Interviewer: What is the target here?

Designer: It is a Nif-specific regulatory protein of the sigma 54 family, from Desulfotignum, and the chain used may be only one domain of it. Proteins of this kind help switch on nitrogen-fixation genes.

Interviewer: These are the sequences, with the starting antibody given as its two variable domains, VH and VL.

Target: MAHQLTSITGIVIPASWDTSGAILGSAIVTFDEDIVTVADTRAGRLLLQHLRKTVTVRGTLTTGTGSKTIEVLDFHLSNPGDAA

Starting design: VH: EVQLQQSGAELVRPGASVKLSCTTSGFTSIAFYIHWVKQRPEQGLEWIGRLRPYNGSTKYDPKFQGKATITVDTSSNTAYLHLSSLTSEDTAVYYCDGLDLEEAAIYWGPGTSVTVSS VL: DIVMTQSPSSLTVTTGEKVTMTCKSSQSSPNNNPAALFLTWYQQKPGQSPKLLIYWFAMRHSGVPDRFTGSGSGTDFTLSISGVQAEDLAVYYCQNLGLKKTTFGAGTKLELK

Where on the target does the antibody sit?

Designer: Mostly on strands. The site includes target I11, I13, P14, A15, S16 and W17 on one stretch, and A27, V29, E33, I35 and R52 on others. Loop residues F31, L51 and A83 and helix residue P80 complete it. So it is largely greasy, with an acid, E33, and a base, R52. Antibody residues are numbered straight along each chain. One caution: every structure and every verdict on binding here comes from computation, and no experiment stands behind them.

Interviewer: The first step pairs two substitutions, VH R52Y and VL K100G. What were those residues doing?

Designer: VH R52, in CDR-H2, hydrogen-bonds through its side chain to the backbone of target F31 and lies against that ring. VL K100, in CDR-L3, only just reaches target E33. The pair is predicted to be deleterious, so the start remains the best design so far. The model finds no reliable placement for either new residue, leaving no contacts to explain the result. Tyrosine does lack arginine's charge and reach, which may matter, but the two changes can't be separated.

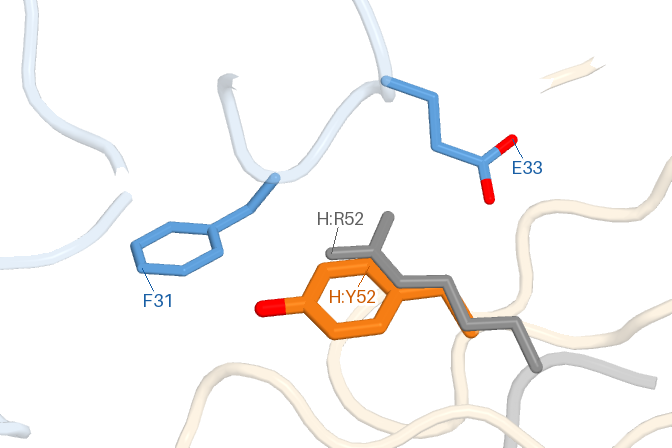
VH R52Y, with the old side chain in gray, the new one in orange and target F31 and E33 in blue. These views use one predicted model apiece and draw its polar contacts as dashes; the discussion ignores those that don't recur across predictions.

Interviewer: Next, VH L101F with VL L99P?

Designer: VH L101, in CDR-H3, rests on target I11, and VL L99, in CDR-L3, on target V29. Computed binding is essentially unchanged, and the pair is not carried forward. F101 still covers I11, while P99 now lies against E33. The whole pose moves: VH I30 trades P80 for T54, and VL F57 leaves W17. Gains and losses may roughly cancel.

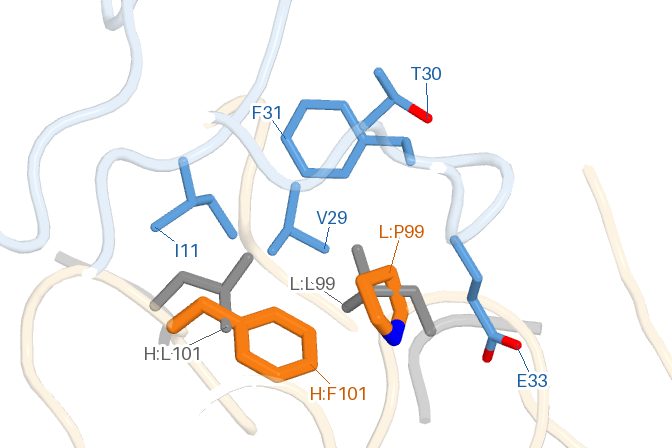
VH L101F and VL L99P, with the old binder laid onto the new pose and target I11, V29, T30, F31 and E33 drawn.

Interviewer: Then VH E102R and VL L37A, again on the starting design?

Designer: Yes. VH E102, in CDR-H3, touches target I11 and P80 and hydrogen-bonds to T54. VL L37, in CDR-L1, hardly meets W17. Together they come out ahead in the prediction and become the best design so far. R102 keeps I11 and P80, A37 settles on I13 and P14, and the pose shifts so that VH Y33 hydrogen-bonds to E33. That new polar contact may help, though which substitution deserves the credit is unknown.

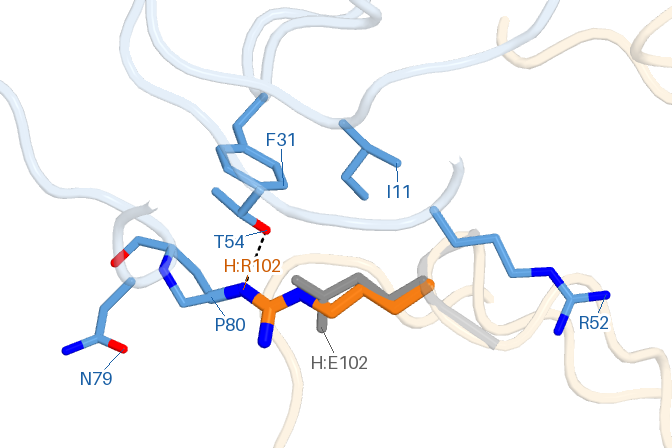
VH E102R, with target I11, F31, R52, T54, N79 and P80 drawn.

Interviewer: The next step returns to VH R52, this time as R52W, alongside VL Y55D. What is at stake?

Designer: VH R52 still holds the backbone of target F31 by a hydrogen bond. VL Y55, a framework residue, sits at the edge of target R52. This version ranks worse and is dropped. W52 does stack on F31, and D55 forms a salt bridge with target R52. But the pose shifts and VH Y33 loses E33 altogether. A plausible reading is that the new salt bridge doesn't repay that loss.

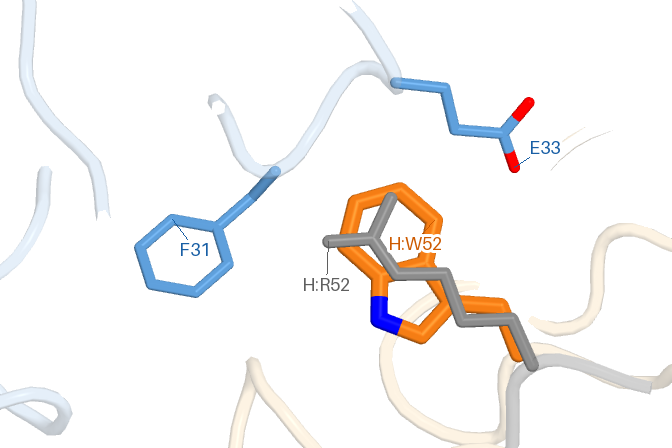
VH R52W, with target F31 and E33 drawn.

Interviewer: What about VH A104K with VL N32S?

Designer: VH A104, in CDR-H3, is only marginally in touch with target R52, and VL N32, in CDR-L1, with A15 and S16. The pair is predicted to be neutral, so the best design so far stands. K104 lies along target R52, yet both carry positive charge, and that repulsion may offset the added contact. S32 has no lasting contact with the target.

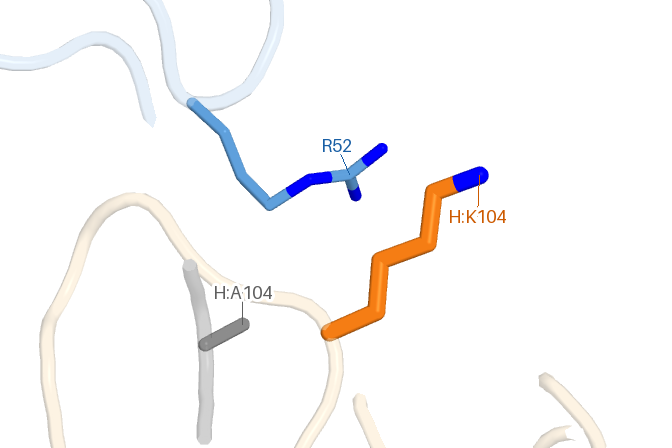
VH A104K, with target R52 drawn.

Interviewer: Now VH I30P and VL L99F?

Designer: VH I30, in CDR-H1, covers target F31, and VL L99 currently lies on E33. Computed binding goes down, and neither substitution is kept. P30 touches P80 instead of F31, and F99 moves to I35. VH Y33 again loses E33, although VH K59 picks up a salt bridge there. Losing the tyrosine's contact may be part of the cost, but the pair hides which change is responsible.

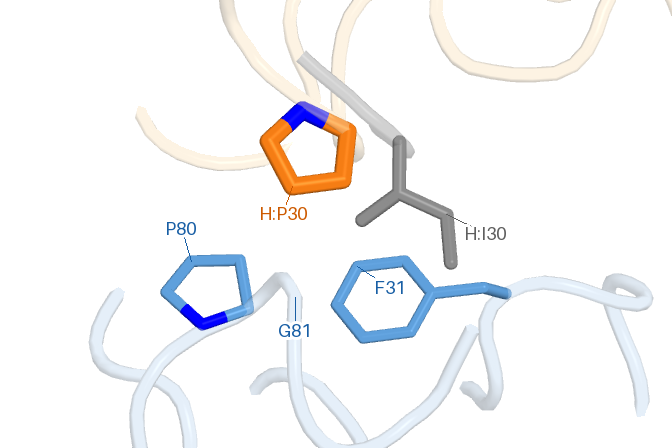
VH I30P, with target F31, P80 and G81 drawn.

Interviewer: The same VH position comes up again, as I30T, together with VH R102G.

Designer: I30 is on target F31, as before, and R102 spans I11 and P80. The double change is predicted to be damaging, and the best design so far is untouched. T30 reaches P80 rather than F31, while G102 has little left to offer I11. Both replacements give up greasy or bulky contact surface, a likely reason, though their shares can't be told apart here.

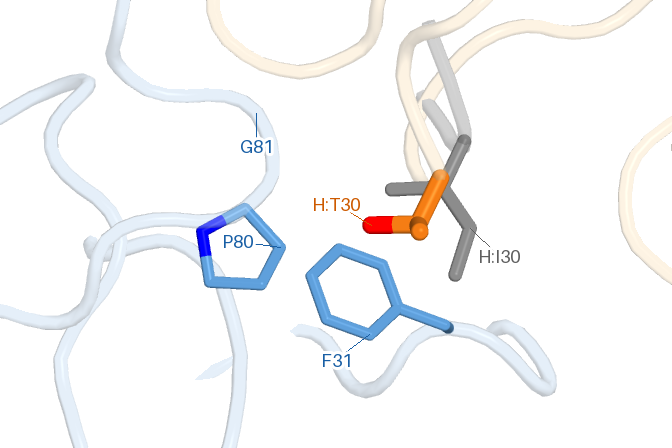
VH I30T, with target F31, P80 and G81 drawn.

Interviewer: On to VL N33G and VL Y55M.

Designer: VL N33, in CDR-L1, pairs with target A15, backbone to backbone. VL Y55 is again at the fringe of target R52. The prediction calls this tolerated, no better and no worse, and it isn't adopted. Both new residues lose steady contact with the target. VH Y33 leaves E33 as well, but VH R52 forms a salt bridge with that same acid, which may compensate.

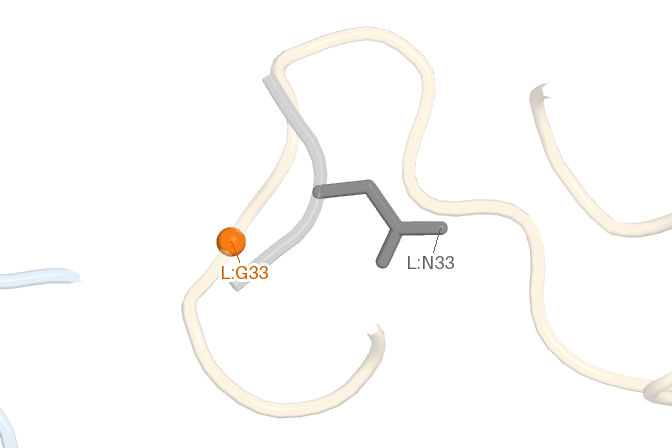
VL N33G, with the old binder laid onto the new pose and no target residue close enough to be drawn.

Interviewer: And VH Y33D with VL L99G?

Designer: VH Y33, in CDR-H1, hydrogen-bonds to target E33 and lies against it, and VL L99 touches the same residue. This ranks far worse, and the best design so far is kept. Neither new residue can be placed with confidence, so the contacts explain nothing. Putting an aspartate where the tyrosine met an acid would invite repulsion, a reasonable suspicion, but the glycine may also contribute.

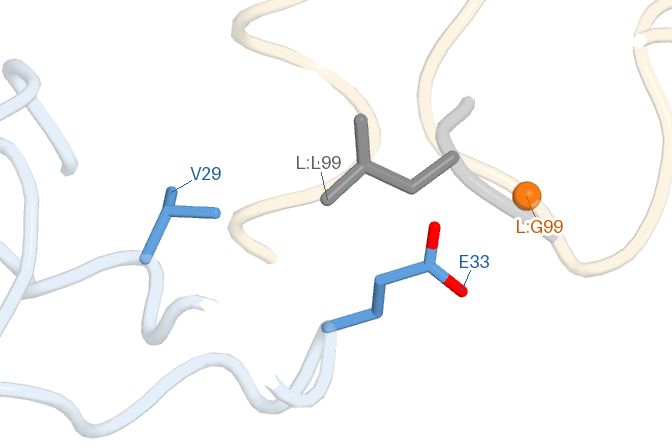
VL L99G, with the variant laid onto the earlier design's pose and target V29 and E33 drawn.

Interviewer: Next come VH R102W and VL L99N.

Designer: R102 is on target I11 and P80, L99 on E33. The pair falls far behind in the prediction and goes no further. Once more the model gives no dependable position for either residue, so the cause stays open.

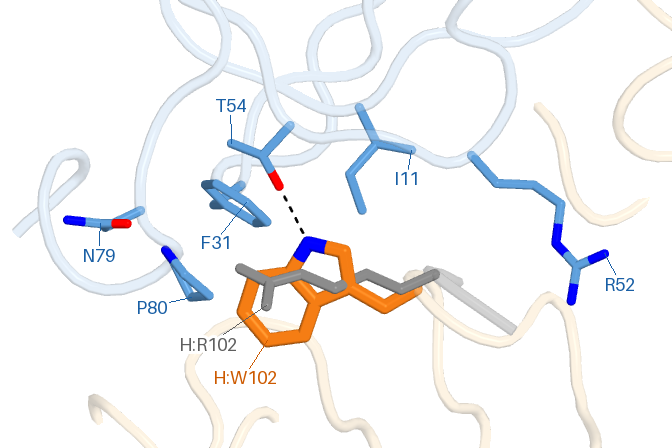
VH R102W, with target I11, F31, R52, T54, N79 and P80 drawn.

Interviewer: A single substitution now, VL A36K.

Designer: A36, in CDR-L1, rests its small side chain on target W17. The change is predicted to be beneficial, and K36 joins the best design so far. The listed contact is the same, still W17. Lysine's longer chain can cover more of that large aromatic ring, which is the likely gain.

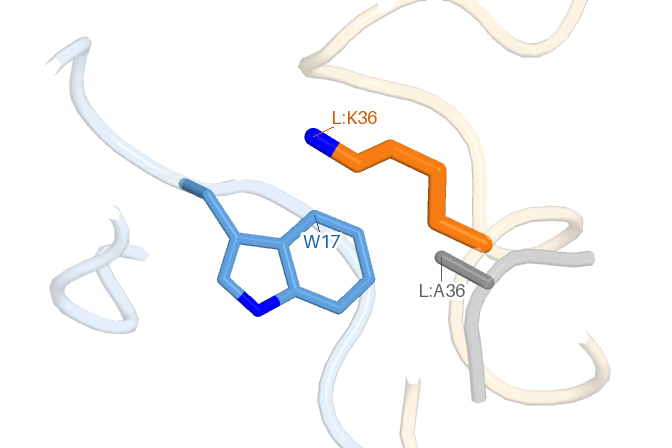
VL A36K, with target W17 drawn.

Interviewer: With K36 in place, what of VH E103D and VL P34I?

Designer: VH E103, in CDR-H3, comes just within range of target R52, and VL P34, in CDR-L1, lies on A15 and I35. Computed binding goes up, and both substitutions are carried forward. D103 and I34 keep their predecessors' neighbours. Elsewhere VH I30 now also covers P80 and VL L99 also covers V29, while VL Y55 lets go of target R52. Extra greasy contact may outweigh that loss, but the pair can't be split.

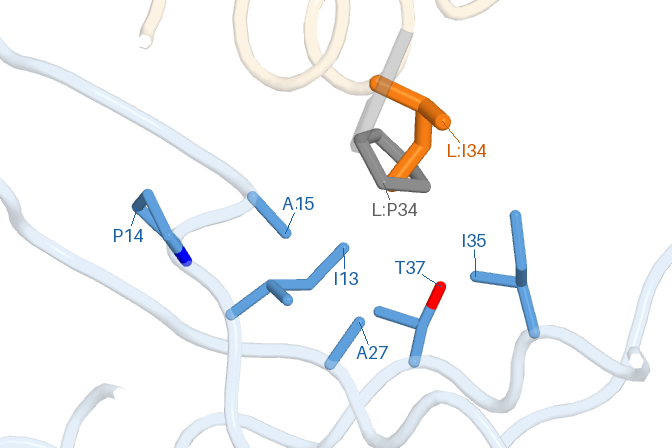
VL P34I, with target I13, P14, A15, A27, I35 and T37 drawn.

Interviewer: Then VL F38Y, which adds only a hydroxyl?

Designer: F38, in CDR-L1, sits against target I13 and I35. Adding the hydroxyl is predicted to be highly deleterious, so F38 stays. Y38 keeps I35 but loses I13. A polar group beside two isoleucines is probably poorly matched to its surroundings.

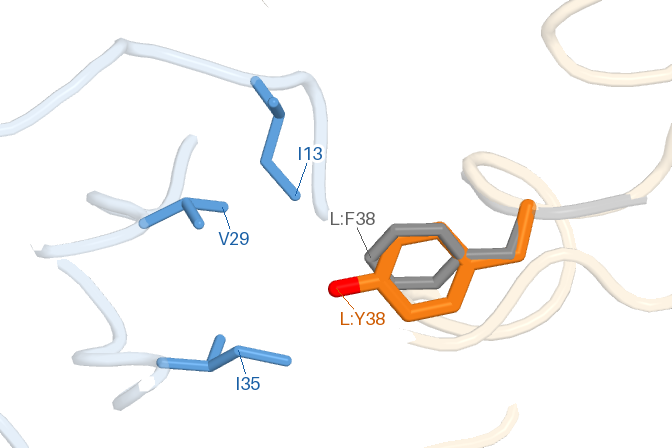
VL F38Y, with target I13, V29 and I35 drawn.

Interviewer: VH Y33 returns by itself, as Y33N.

Designer: In the best design so far, Y33 hydrogen-bonds to target E33 and packs along it. The asparagine version comes out behind in the prediction and is set aside. N33 hardly reaches E33. It is polar but shorter, and has no ring, so lost reach is the likely reason.

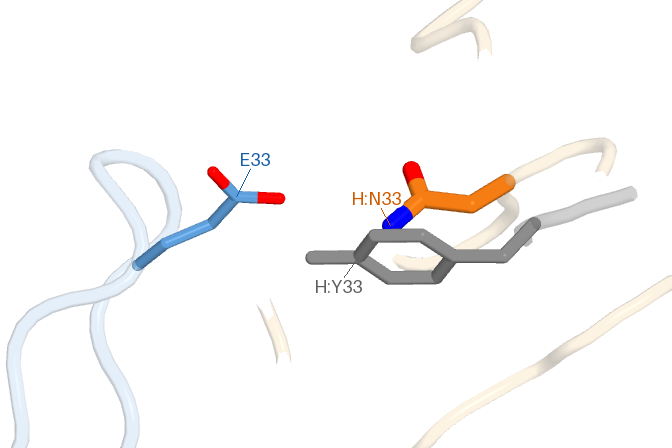
VH Y33N, with target E33 drawn.

Interviewer: And VH I30T, now without a partner?

Designer: I30 at this point covers both target F31 and P80. Alone, the substitution is still predicted to be damaging, and isoleucine is retained. T30 keeps F31 but gives up P80. Threonine is smaller and more polar, which probably suits this greasy patch less well.

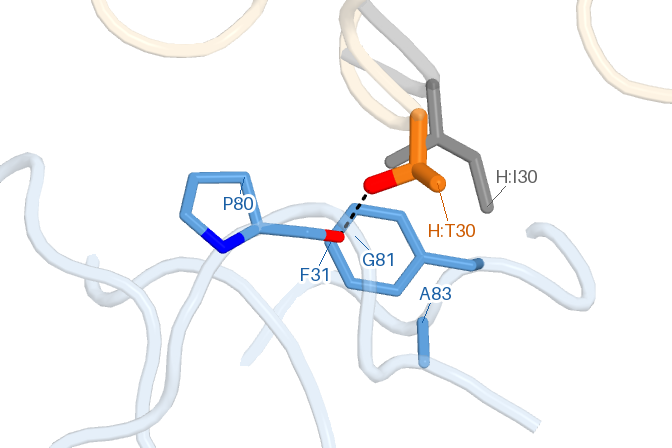
VH I30T, with target F31, P80, G81 and A83 drawn.

Interviewer: What about VL L99Y alone?

Designer: L99 bridges target V29 and E33. Tyrosine there ranks far worse, so the leucine remains. Y99 keeps V29 and gains I35 but loses E33, and VH R52 shifts from E33 to F31. Those swaps don't account for so large a drop; the bulkier ring may simply fit badly.

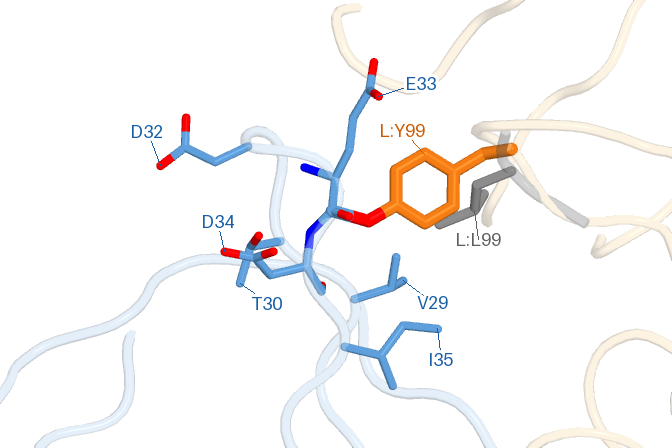
VL L99Y, with target V29, T30, D32, E33, D34 and I35 drawn.

Interviewer: And VH A31F?

Designer: A31, in CDR-H1, merely grazes target I11 and F31. The change is predicted to be neutral, and alanine is kept. F31 of VH spreads over target G10, I11, V29, T30 and F31, yet computed binding doesn't follow. The contacts don't show why.

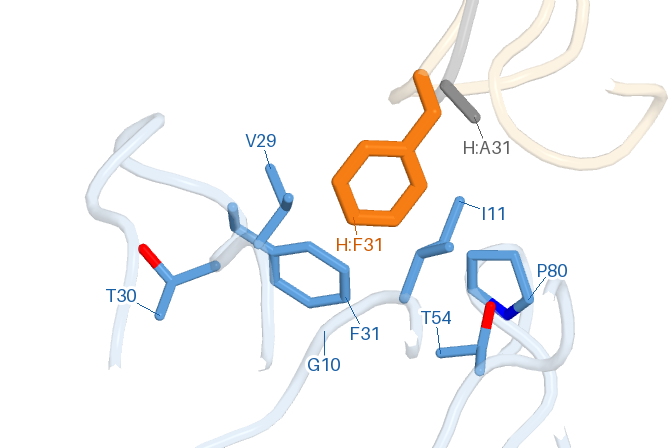
VH A31F, with target G10, I11, V29, T30, F31, T54 and P80 drawn.

Interviewer: Which design is the overall best?

Designer: The one carrying VH E102R and E103D with VL P34I, A36K and L37A. It is predicted to bind far better than the start, with moderate confidence in the modelled interface.

Final design: VH: EVQLQQSGAELVRPGASVKLSCTTSGFTSIAFYIHWVKQRPEQGLEWIGRLRPYNGSTKYDPKFQGKATITVDTSSNTAYLHLSSLTSEDTAVYYCDGLDLRDAAIYWGPGTSVTVSS VL: DIVMTQSPSSLTVTTGEKVTMTCKSSQSSPNNNIAKAFLTWYQQKPGQSPKLLIYWFAMRHSGVPDRFTGSGSGTDFTLSISGVQAEDLAVYYCQNLGLKKTTFGAGTKLELK

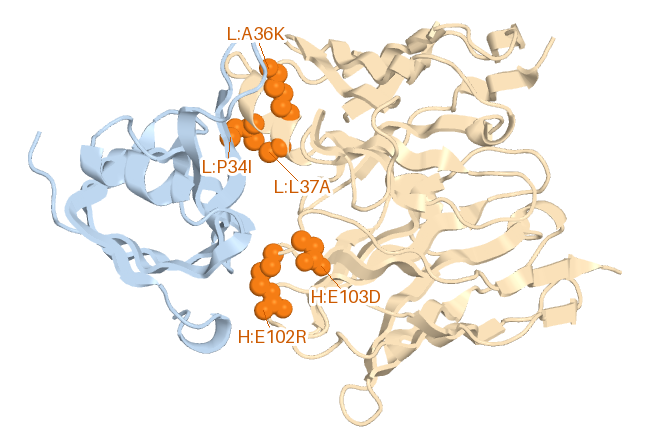
The whole final complex, with the target in pale blue, the binder in pale orange and the side chains that differ from the start as orange spheres.

Interviewer: So what does this target want from a binder?

Designer: The predictions favor greasy side chains over its greasy strands. VL F38 belongs against target I13 and I35, without a hydroxyl. VH I30 suits F31 and P80 better than threonine does. VL L99 serves V29 and E33, and tyrosine there should be avoided; proline was tolerated, but only in a pair.

Around target E33, they favor VH Y33, with its ring and reach, supported by VH R50's salt bridge. Asparagine is too little, and aspartate looks risky, though it was tried only with another change. VH R52 is worth keeping for its bond to the F31 backbone, since both aromatic replacements ranked worse, each in company.

Over W17, a long lysine at VL 36 is the clearest gain, because it was tested alone. VH R102 and D103 and VL I34 and A37 belong to improved pairs, so their separate merits are unproven. Finally, more contact is not automatically better: VH A31F added plenty and gained nothing.